Student: The target is cytidylate kinase from Methanobacteriales.

Target sequence: MIITIGGLAGTGTTTVARILSERMGIPCVSAGDVFRQMAAERELDILEFSRIAEENPEIDIEIDRRQARLADEHEDLILEGRLSAHFARADLKVLLIAPFDVRAQRISVRESKDIETVREEIRIRERSEAQRYREIHGIDVDDLEVYDIVINTNRFDAEAS

Starting minibinder: MTEEEKFTEKVKKVLMKILLILMEEGLASFETIEVFFYKYKALKGRLPQILKEVKEEYEKIMQ

This is the structural model for those sequences.
């Protein structure tokens, strides 16, 4: 059984993927796990690799391709990643959503950043990412038809997000 | 049953398990879930029954 957990920043994808992995006994690979592996392959620390990734959108695309290969190689796997549902084969594709202001508030608290700064950063990043995926892969990130289930997490308590 | 029907029932069972886990953890509720079965037409017409079964199991746990 291959399951994908996707969502924008601040929707709780990491928490949901972890809980499902623990409760179902299915291994989980996040986009972050792949990113860390890619940094290690290049003998770079995470901060240096993050700077490289900010200037090289192909790094994000390679993460998605690696997750797709993992889905092909495993009998049971949970994949966590924003675009995993678009690239990986999966039996069940889950999307987490939350209102923009809820996501921004969660990120502001988590990163100890001013809320207006966080809102502007999110708008810029998400617009840039959507344009990049359309241009490179022909993917419309706003098209929800790829997903089997959508969960609104606007009422998650505590550390969820 | 056909192979497609067997696979569809497996997906249903996994979906029910996922929904129950998330509701037990307080990460989902019946008001926050939208379920789409574009890929699984056989399950689309069964969605009300699937959600009813999840609700019944959840209520037993909360007793």
């Amino acid at each position: 059984m291959i399951i994908t957990i996707g969502g924008l920043a601040g929707t709780g994808t990491t928490t949901v993927a972890r809980i499902l992995s623990e409760r179902m006994g299915i291994p989980c690979v996040s986009a972050g796990d792949v990113f860390r592996q890619m940094a290690a392959e290049r003998e770079l620390d995470i901060l240096e690799f993050s700077r490289i990734a900010e200037e090289n959108p192909e790094i994000d695309i390679e993460i998605d391709r690696r997750q797709a290969r993992l889905a092909d190689e495993h009998e049971d796997l949970i994949l966590e990643g924003r675009l995993s549902a678009h690239f990986a084969r999966a039996d069940l594709k889950v999307l987490l959503i939350a209102p923009f202001d809820v996501r921004a508030q969660r990120i502001s608290v988590r990163e100890s950043k001013d809320i207006e700064t966080v809102r502007e950063e999110i708008r810029i990043r998400e617009r840039s990412e959507a344009q990049r995926y359309r241009e490179i892969h022909g993917i419309d990130v706003d098209d929800l038809e790829v997903y089997d289930i959508v969960i609104n997490t606007n009422r998650f308590d505590a550390e969820a997000s | 049953m056909t192979e497609e029907e067997k696979f569809t029932e497996k997906v249903k069972k996994v979906l029910m398990k996922i929904l129950l886990i998330l509701m037990e953890e307080g990460l989902a509720s019946f008001e926050t879930i939208e379920v789409f079965f574009y890929k699984y037409k056989a399950l689309k017409g069964r969605l009300p029954q699937i959600l009813k079964e999840v609700k019944e199991e959840y209520e037993k746990i909360m007793q």

Tutor: All structures and changes in binding discussed here are computed, and none is confirmed by measurement.

Student: What does Leu27→Ile do? This binder loop residue rests against the target's Phe156.

Tutor: The candidate ranks better and becomes the reference, the design that later swaps build on and are compared with. Ile27 keeps Phe156 and also reaches the target's Val16, while the binder's Ile33 picks up the target's Ile151. The different branching probably suits this hydrophobic patch.

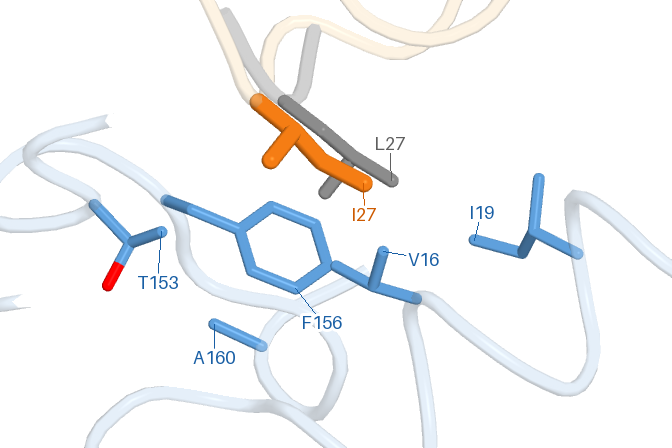
Leu27→Ile, with the old side chain gray, the new one orange and target residues, including Val16 and Phe156, blue. Here and below, any dashes link polar atoms that lie close in one sampled model; the description keeps to bonds found in a majority of the models.

Student: Val11, in the binder's first helix, touches the target's Leu92. How does Val11→Arg fare?

Tutor: Predicted affinity is lower, so valine stays. Arg11 forms a salt bridge with the target's Asp148 and a hydrogen bond to its Asp91 backbone, but the Leu92 contact goes and neighboring contacts rearrange. The new polar links apparently do not repay the lost hydrophobic fit.

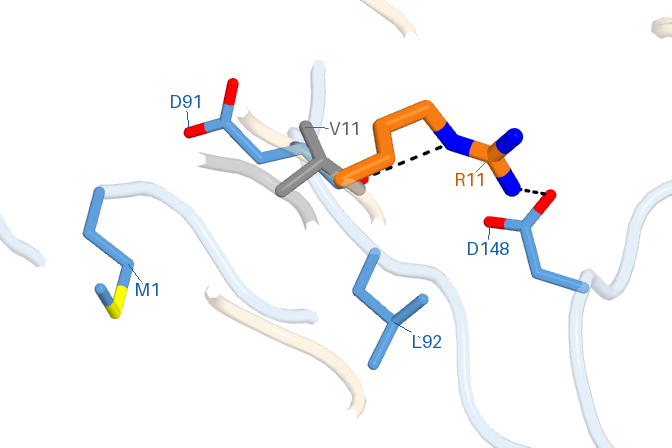
Val11→Arg beside the target's Asp91, Leu92 and Asp148.

Student: The binder's loop residue Tyr40 lies against the target's Asp91 and hydrogen-bonds to its backbone. What about Tyr40→Glu?

Tutor: This is expected to be a much weaker binder, and it is set aside. Glu40 finds no lasting contact, and the binder's Thr32 loses its hold on the target's Asn152. A likely reason is that the swap removes a broad ring and brings negative charge toward an acidic surface.

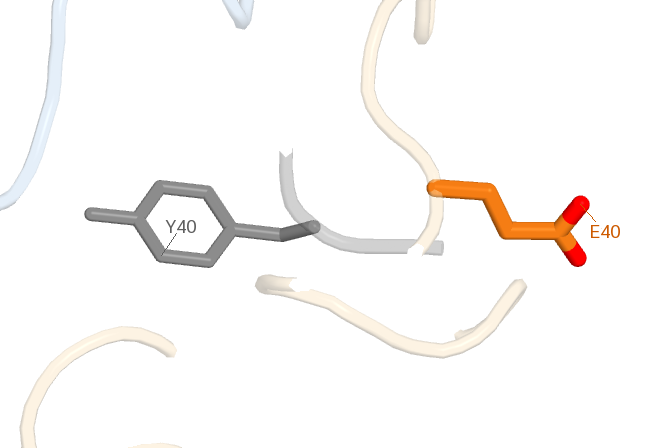
Tyr40→Glu, with the old binder overlaid on the new pose and no target residue near enough to draw.

Student: Glu34, in the binder's strand, pairs backbone to backbone with the target's Val150. What happens with Glu34→Arg?

Tutor: The calculation favors it, and Arg34 joins Ile27 in the reference. The backbone bond is unchanged, and a salt bridge appears between the binder's Glu31 and the target's Arg155. Arginine gains no contact of its own, so the benefit may come from the change in local charge.

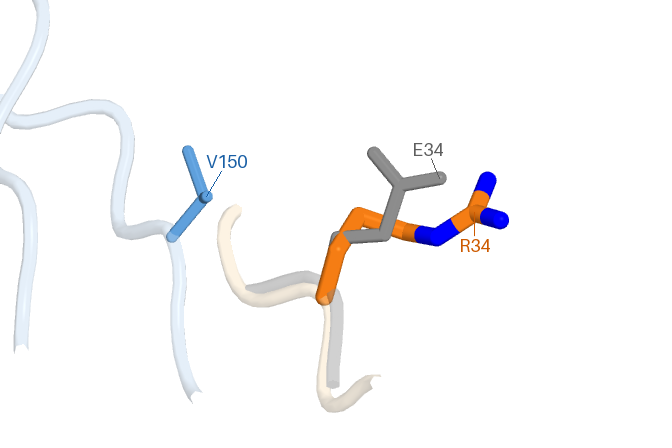
Glu34→Arg next to the target's Val150.

Student: Along the same strand, Phe36 leans on the target's Val150 and shares a backbone hydrogen bond with its Asp148. And Phe36→Lys?

Tutor: That swap is expected to hurt, so Phe36 remains. Lysine still touches Val150, but the backbone bond to Asp148 is gone. A flexible, charged side chain may hold this stretch of strand less well than an aromatic ring.

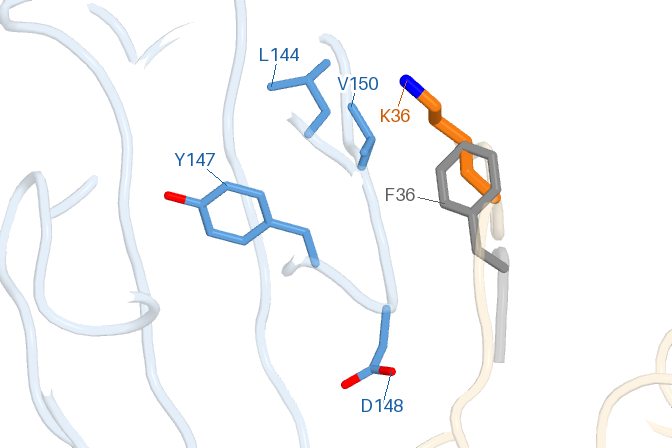
Phe36→Lys among the target's Leu144, Tyr147, Asp148 and Val150.

Student: Lys39, in a binder loop, hydrogen-bonds to the backbone of the target's Ala90. How does Lys39→His compare?

Tutor: It ranks worse and is not kept. His39 settles against the target's Val146 and makes no bond to Ala90. Histidine plausibly lacks the reach that lets lysine donate that hydrogen bond.

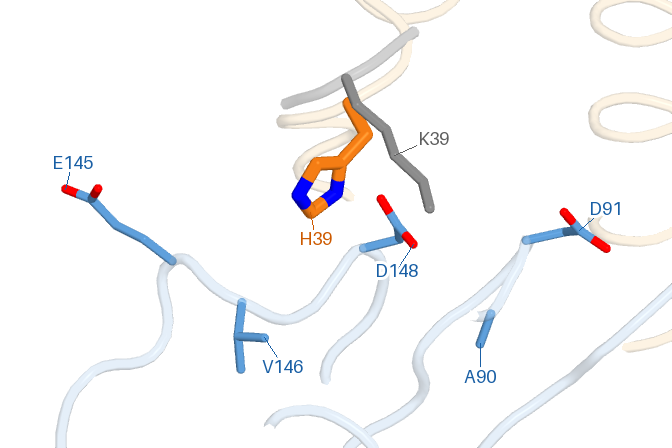
Lys39→His near the target's Ala90 and Val146.

Student: The reference's Arg34 has just its backbone bond to the target's Val150. What does Arg34→Asn show?

Tutor: Predicted affinity is about the same, and the reference keeps arginine. Asn34 makes the same backbone bond. Since a neutral residue does as well as a positive one, the earlier gain probably owes more to removing glutamate than to adding arginine.

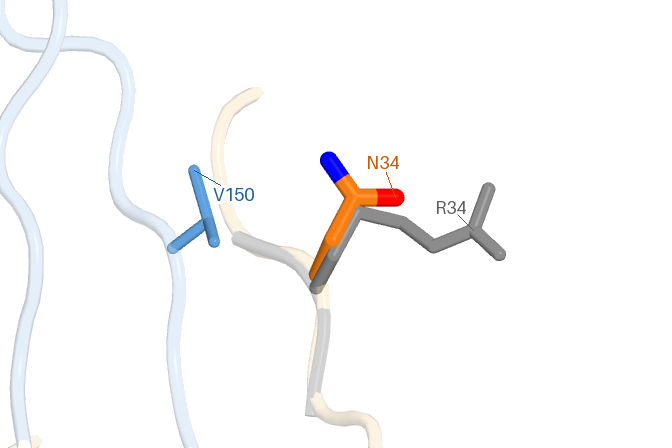
Arg34→Asn next to the target's Val150.

Student: Phe37, in the binder's strand, only grazes the target's Asp148. What follows from Phe37→Arg?

Tutor: The calculation strongly disfavors it, so Phe37 stays. Arg37 gains a salt bridge to the target's Glu145, and nearby strand residues add contacts. However, the binder's Val11 and Val14 leave the target's Leu92, and the binder's Leu15 leaves the target's Ile149. The ring may help position the helix and strand together.

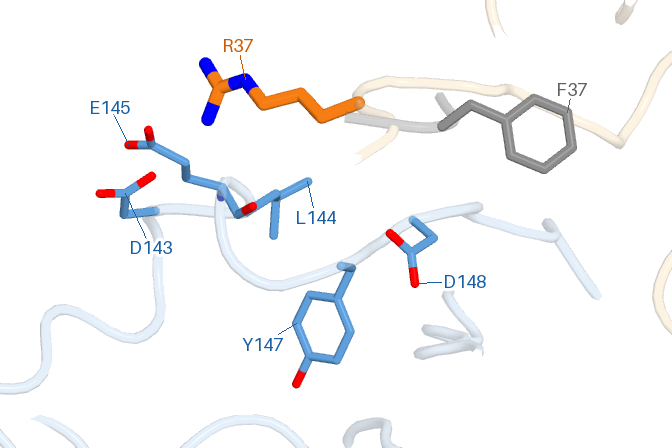
Phe37→Arg near the target's Glu145 and Asp148, with the old binder overlaid on the new pose.

Student: Back at the binder's Phe36, with its contact to the target's Val150 and backbone bond to Asp148, what about Phe36→Ile?

Tutor: This candidate is expected to be a weaker binder, and the reference stands. Ile36 keeps the backbone bond but lies against the target's Leu144 and Asp148 in place of Val150. Taken with the lysine result, this suggests that the ring's shape matters and hydrophobicity alone is not enough.

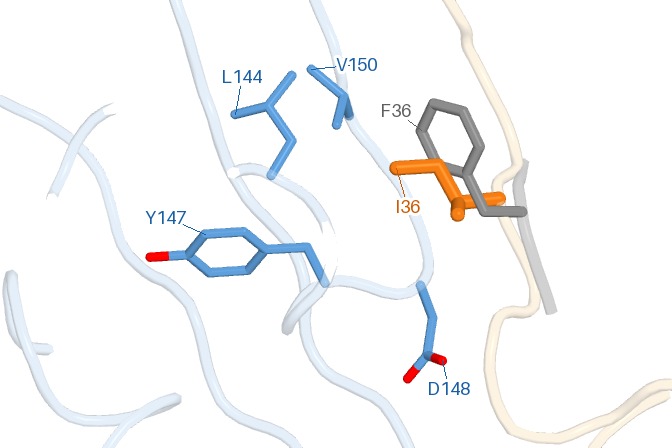
Phe36→Ile among the target's Leu144, Asp148 and Val150.

Student: And Tyr40→Gln, where the binder's tyrosine touches the target's Asp91 and bonds to its backbone?

Tutor: It ranks far worse, so tyrosine is retained. Gln40 preserves the bond to Asp91 and adds one to the target's Asp148, yet it no longer rests against Asp91, and the binder's Val11 and Val14 lose the target's Leu92. Neutral glutamine fares badly just as glutamate does, which points to the missing ring as the shared problem.

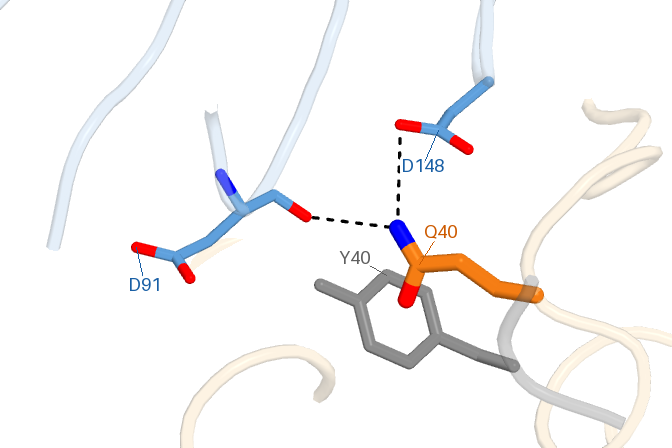
Tyr40→Gln beside the target's Asp91 and Asp148.

Student: How does Phe37→His turn out, given that the binder's phenylalanine just brushes the target's Asp148?

Tutor: Predicted affinity is far lower, and the swap is dropped. His37 has no stable partner on the target, and the binder's Leu22 and Ile33 lose the target's Val16 and Ile151, respectively. Direct contacts explain little here. Both polar replacements disturb distant packing, so I infer a structural role for the hydrophobic ring.

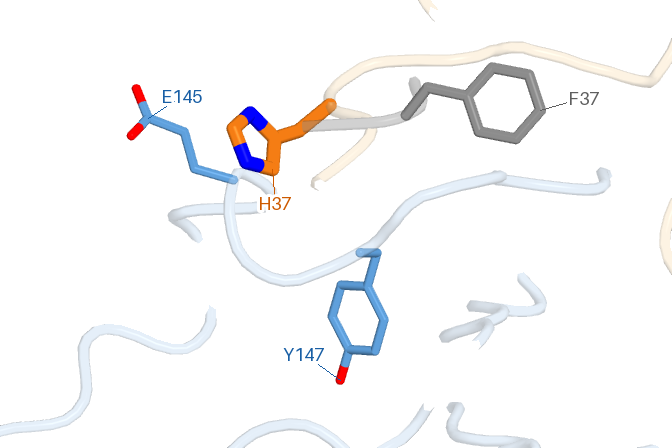
Phe37→His near the target's Glu145 and Tyr147, with the old binder overlaid on the new pose.

Student: Phe7, early in the binder's first helix, sits against the target's Asp91. What does Phe7→Met change?

Tutor: The ranking hardly moves, and Phe7 stays. Met7 covers Asp91 too, so another sizable nonpolar side chain seems sufficient. The salt bridge from the binder's Glu31 to the target's Arg155 disappears at no evident cost, suggesting that it contributes little.

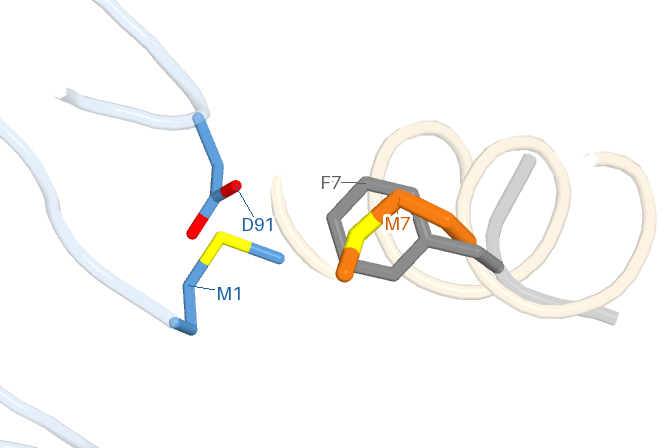
Phe7→Met beside the target's Met1 and Asp91.

Student: One turn along that helix, Lys10 contacts the target's Met1. What about Lys10→Phe?

Tutor: It is expected to hurt a great deal, so lysine remains. Phe10 only skims the target's Asp91. Packing shifts along the binder's helix, with Phe7, Val11 and Leu15 losing contacts while Ile18 and Leu19 gain others. A rigid ring may fit poorly where lysine can bend, and the lost positive charge could also matter near Asp91.

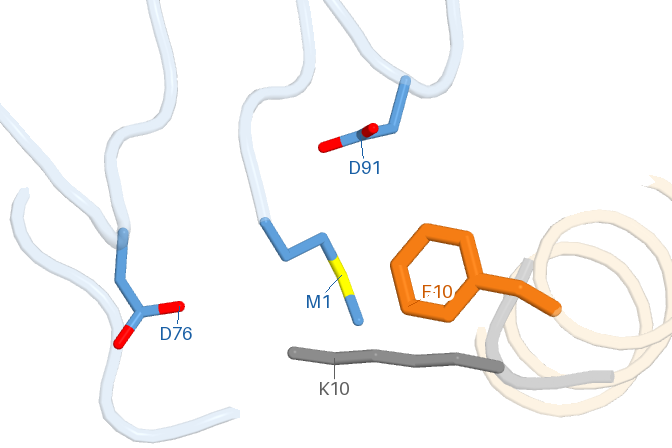
Lys10→Phe with the target's Met1, Asp76 and Asp91.

Student: Returning to the binder's Lys39 and its bond to the target's Ala90 backbone, how does Lys39→Asn do?

Tutor: The calculation disfavors it, leaving the reference unchanged. Asn39 hydrogen-bonds to the target's Asp148 instead. Both shorter replacements give up Ala90, which is consistent with lysine's length or charge being useful in this pose.

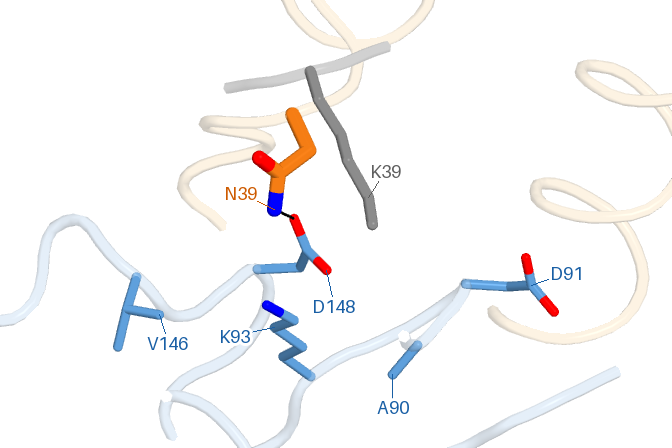
Lys39→Asn near the target's Ala90 and Asp148.

Student: The reference's Ile27 touches the target's Val16 and Phe156. What happens with Ile27→Trp?

Tutor: The two rank about equally, so isoleucine carries on. Trp27 spreads over the target's Gly12, Thr15, Val16 and Thr153 but gives up Phe156. The wider footprint brings no predicted gain. Both residues reach Val16, which the starting leucine does not, and that may be what counts.

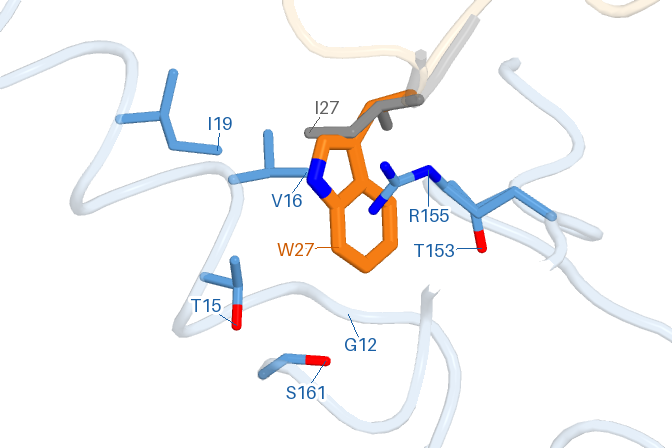
Ile27→Trp among the target's Gly12, Thr15, Val16 and Thr153.

Student: Thr32, in the loop before the binder's strand, rests on the target's Asn152 and pairs with its backbone. And Thr32→Gln?

Tutor: Predicted affinity is lower, and threonine is kept. Gln32 retains both interactions and adds another hydrogen bond to Asn152, so the contacts do not explain the result. Perhaps branched threonine better supports the extended backbone leading into the strand.

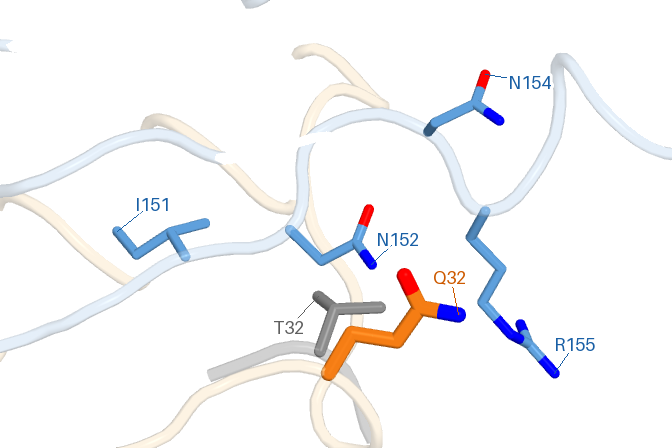
Thr32→Gln near the target's Asn152, Asn154 and Arg155.

Student: Lys17, in the binder's first helix, lies against the target's Met24. What does Lys17→Glu do?

Tutor: This candidate is expected to be a stronger binder and becomes the reference. Glu17 touches the target's Leu20 and Arg23 and forms a salt bridge with that arginine. The pose shifts too: the binder's Val14 gains the target's Ile3 and Met24, the binder's Ile18 trades Ile3 for Val16, and the binder's Lys10 leaves Met1. Opposite charges pairing at Arg23 probably help, though their effect cannot be separated from the repacking.

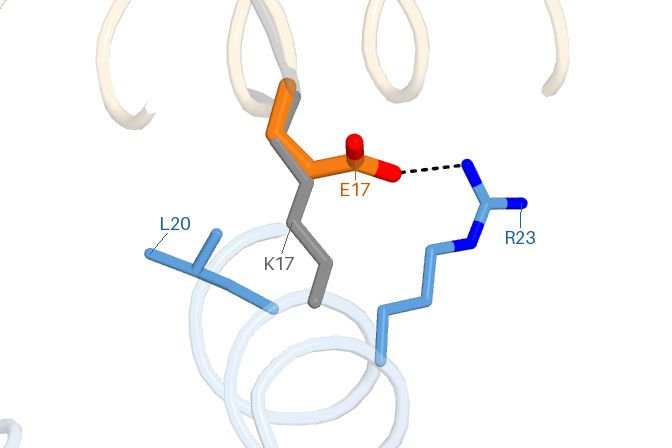
Lys17→Glu beside the target's Leu20 and Arg23, with the old binder overlaid on the new pose.

Student: Leu15, in the same helix, contacts the target's Ile149. How does Leu15→Asn fare?

Tutor: It ranks far worse, and leucine stays. The modelling gives no reliable placement for this candidate, so its contacts cannot be described. A small polar amide probably suits the hydrophobic surface around Ile149 poorly, and asparagine may also weaken the helix.

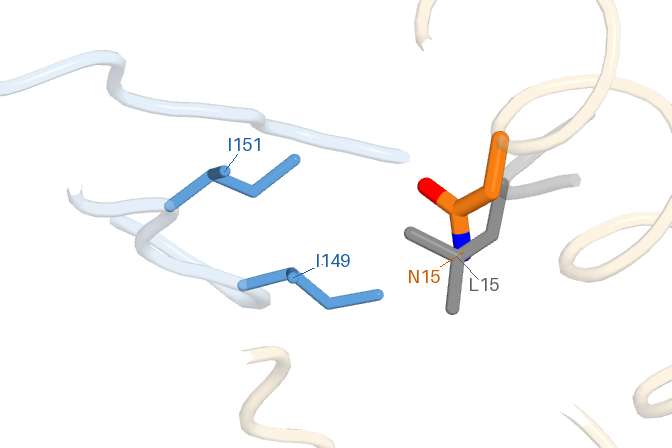
Leu15→Asn near the target's Ile149 and Ile151, with the variant overlaid on the earlier design's pose.

Student: Which design comes out best overall?

Tutor: The one carrying Lys17→Glu/Leu27→Ile/Glu34→Arg. It ranks far better than the start, and its interface is predicted with confidence.

Its sequence is: MTEEEKFTEKVKKVLMEILLILMEEGIASFETIRVFFYKYKALKGRLPQILKEVKEEYEKIMQ

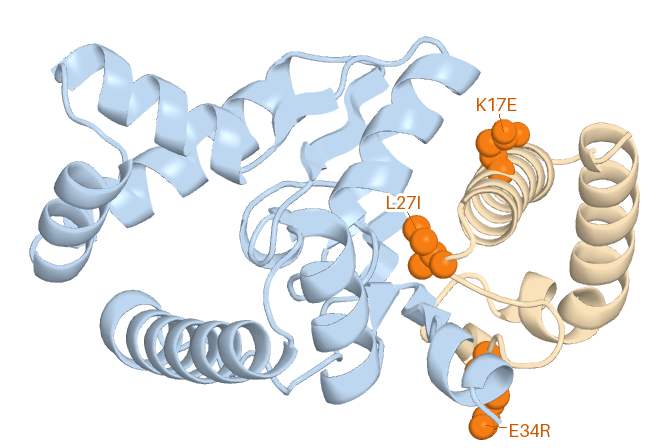
The whole final complex, with the target pale blue, the binder pale orange and the side chains that differ from the start as orange spheres.

Student: So what does this target want from a binder?

Tutor: The predictions favor a hydrophobic helix face beside a strand that pairs with the target's own. In the final model, the binder's Val11, Val14, Leu15 and Leu19 cover the target's strand residues Ile3, Leu92, Ile149 and Ile151. The binder's Ile18, Ile21 and Leu22 meet the target's helix around Val16 and Leu20. Glutamates at binder positions 17 and 24 pair with the target's Arg23. Position 27 does better with isoleucine than leucine, and in the final pose it lies on the target's Thr15 and Thr153.

The strand pairing ends up shifted from the start, with the binder's Arg34, Phe36 and Tyr38 bonding to the backbones of the target's Asn152, Val150 and Asp148, respectively. Most swaps are compared before the pose moves, so their lessons carry over with some uncertainty. They favor phenylalanine at binder positions 36 and 37, tyrosine at 40, lysine at 10 and 39, threonine at 32 and a nonacidic residue at 34, while position 7 accepts phenylalanine or methionine.

The calculations argue against polar side chains at binder positions 11 and 15, a bulky ring at 10, and giving up the aromatic residues at 36, 37 and 40, even when the replacement offers a new hydrogen bond or salt bridge.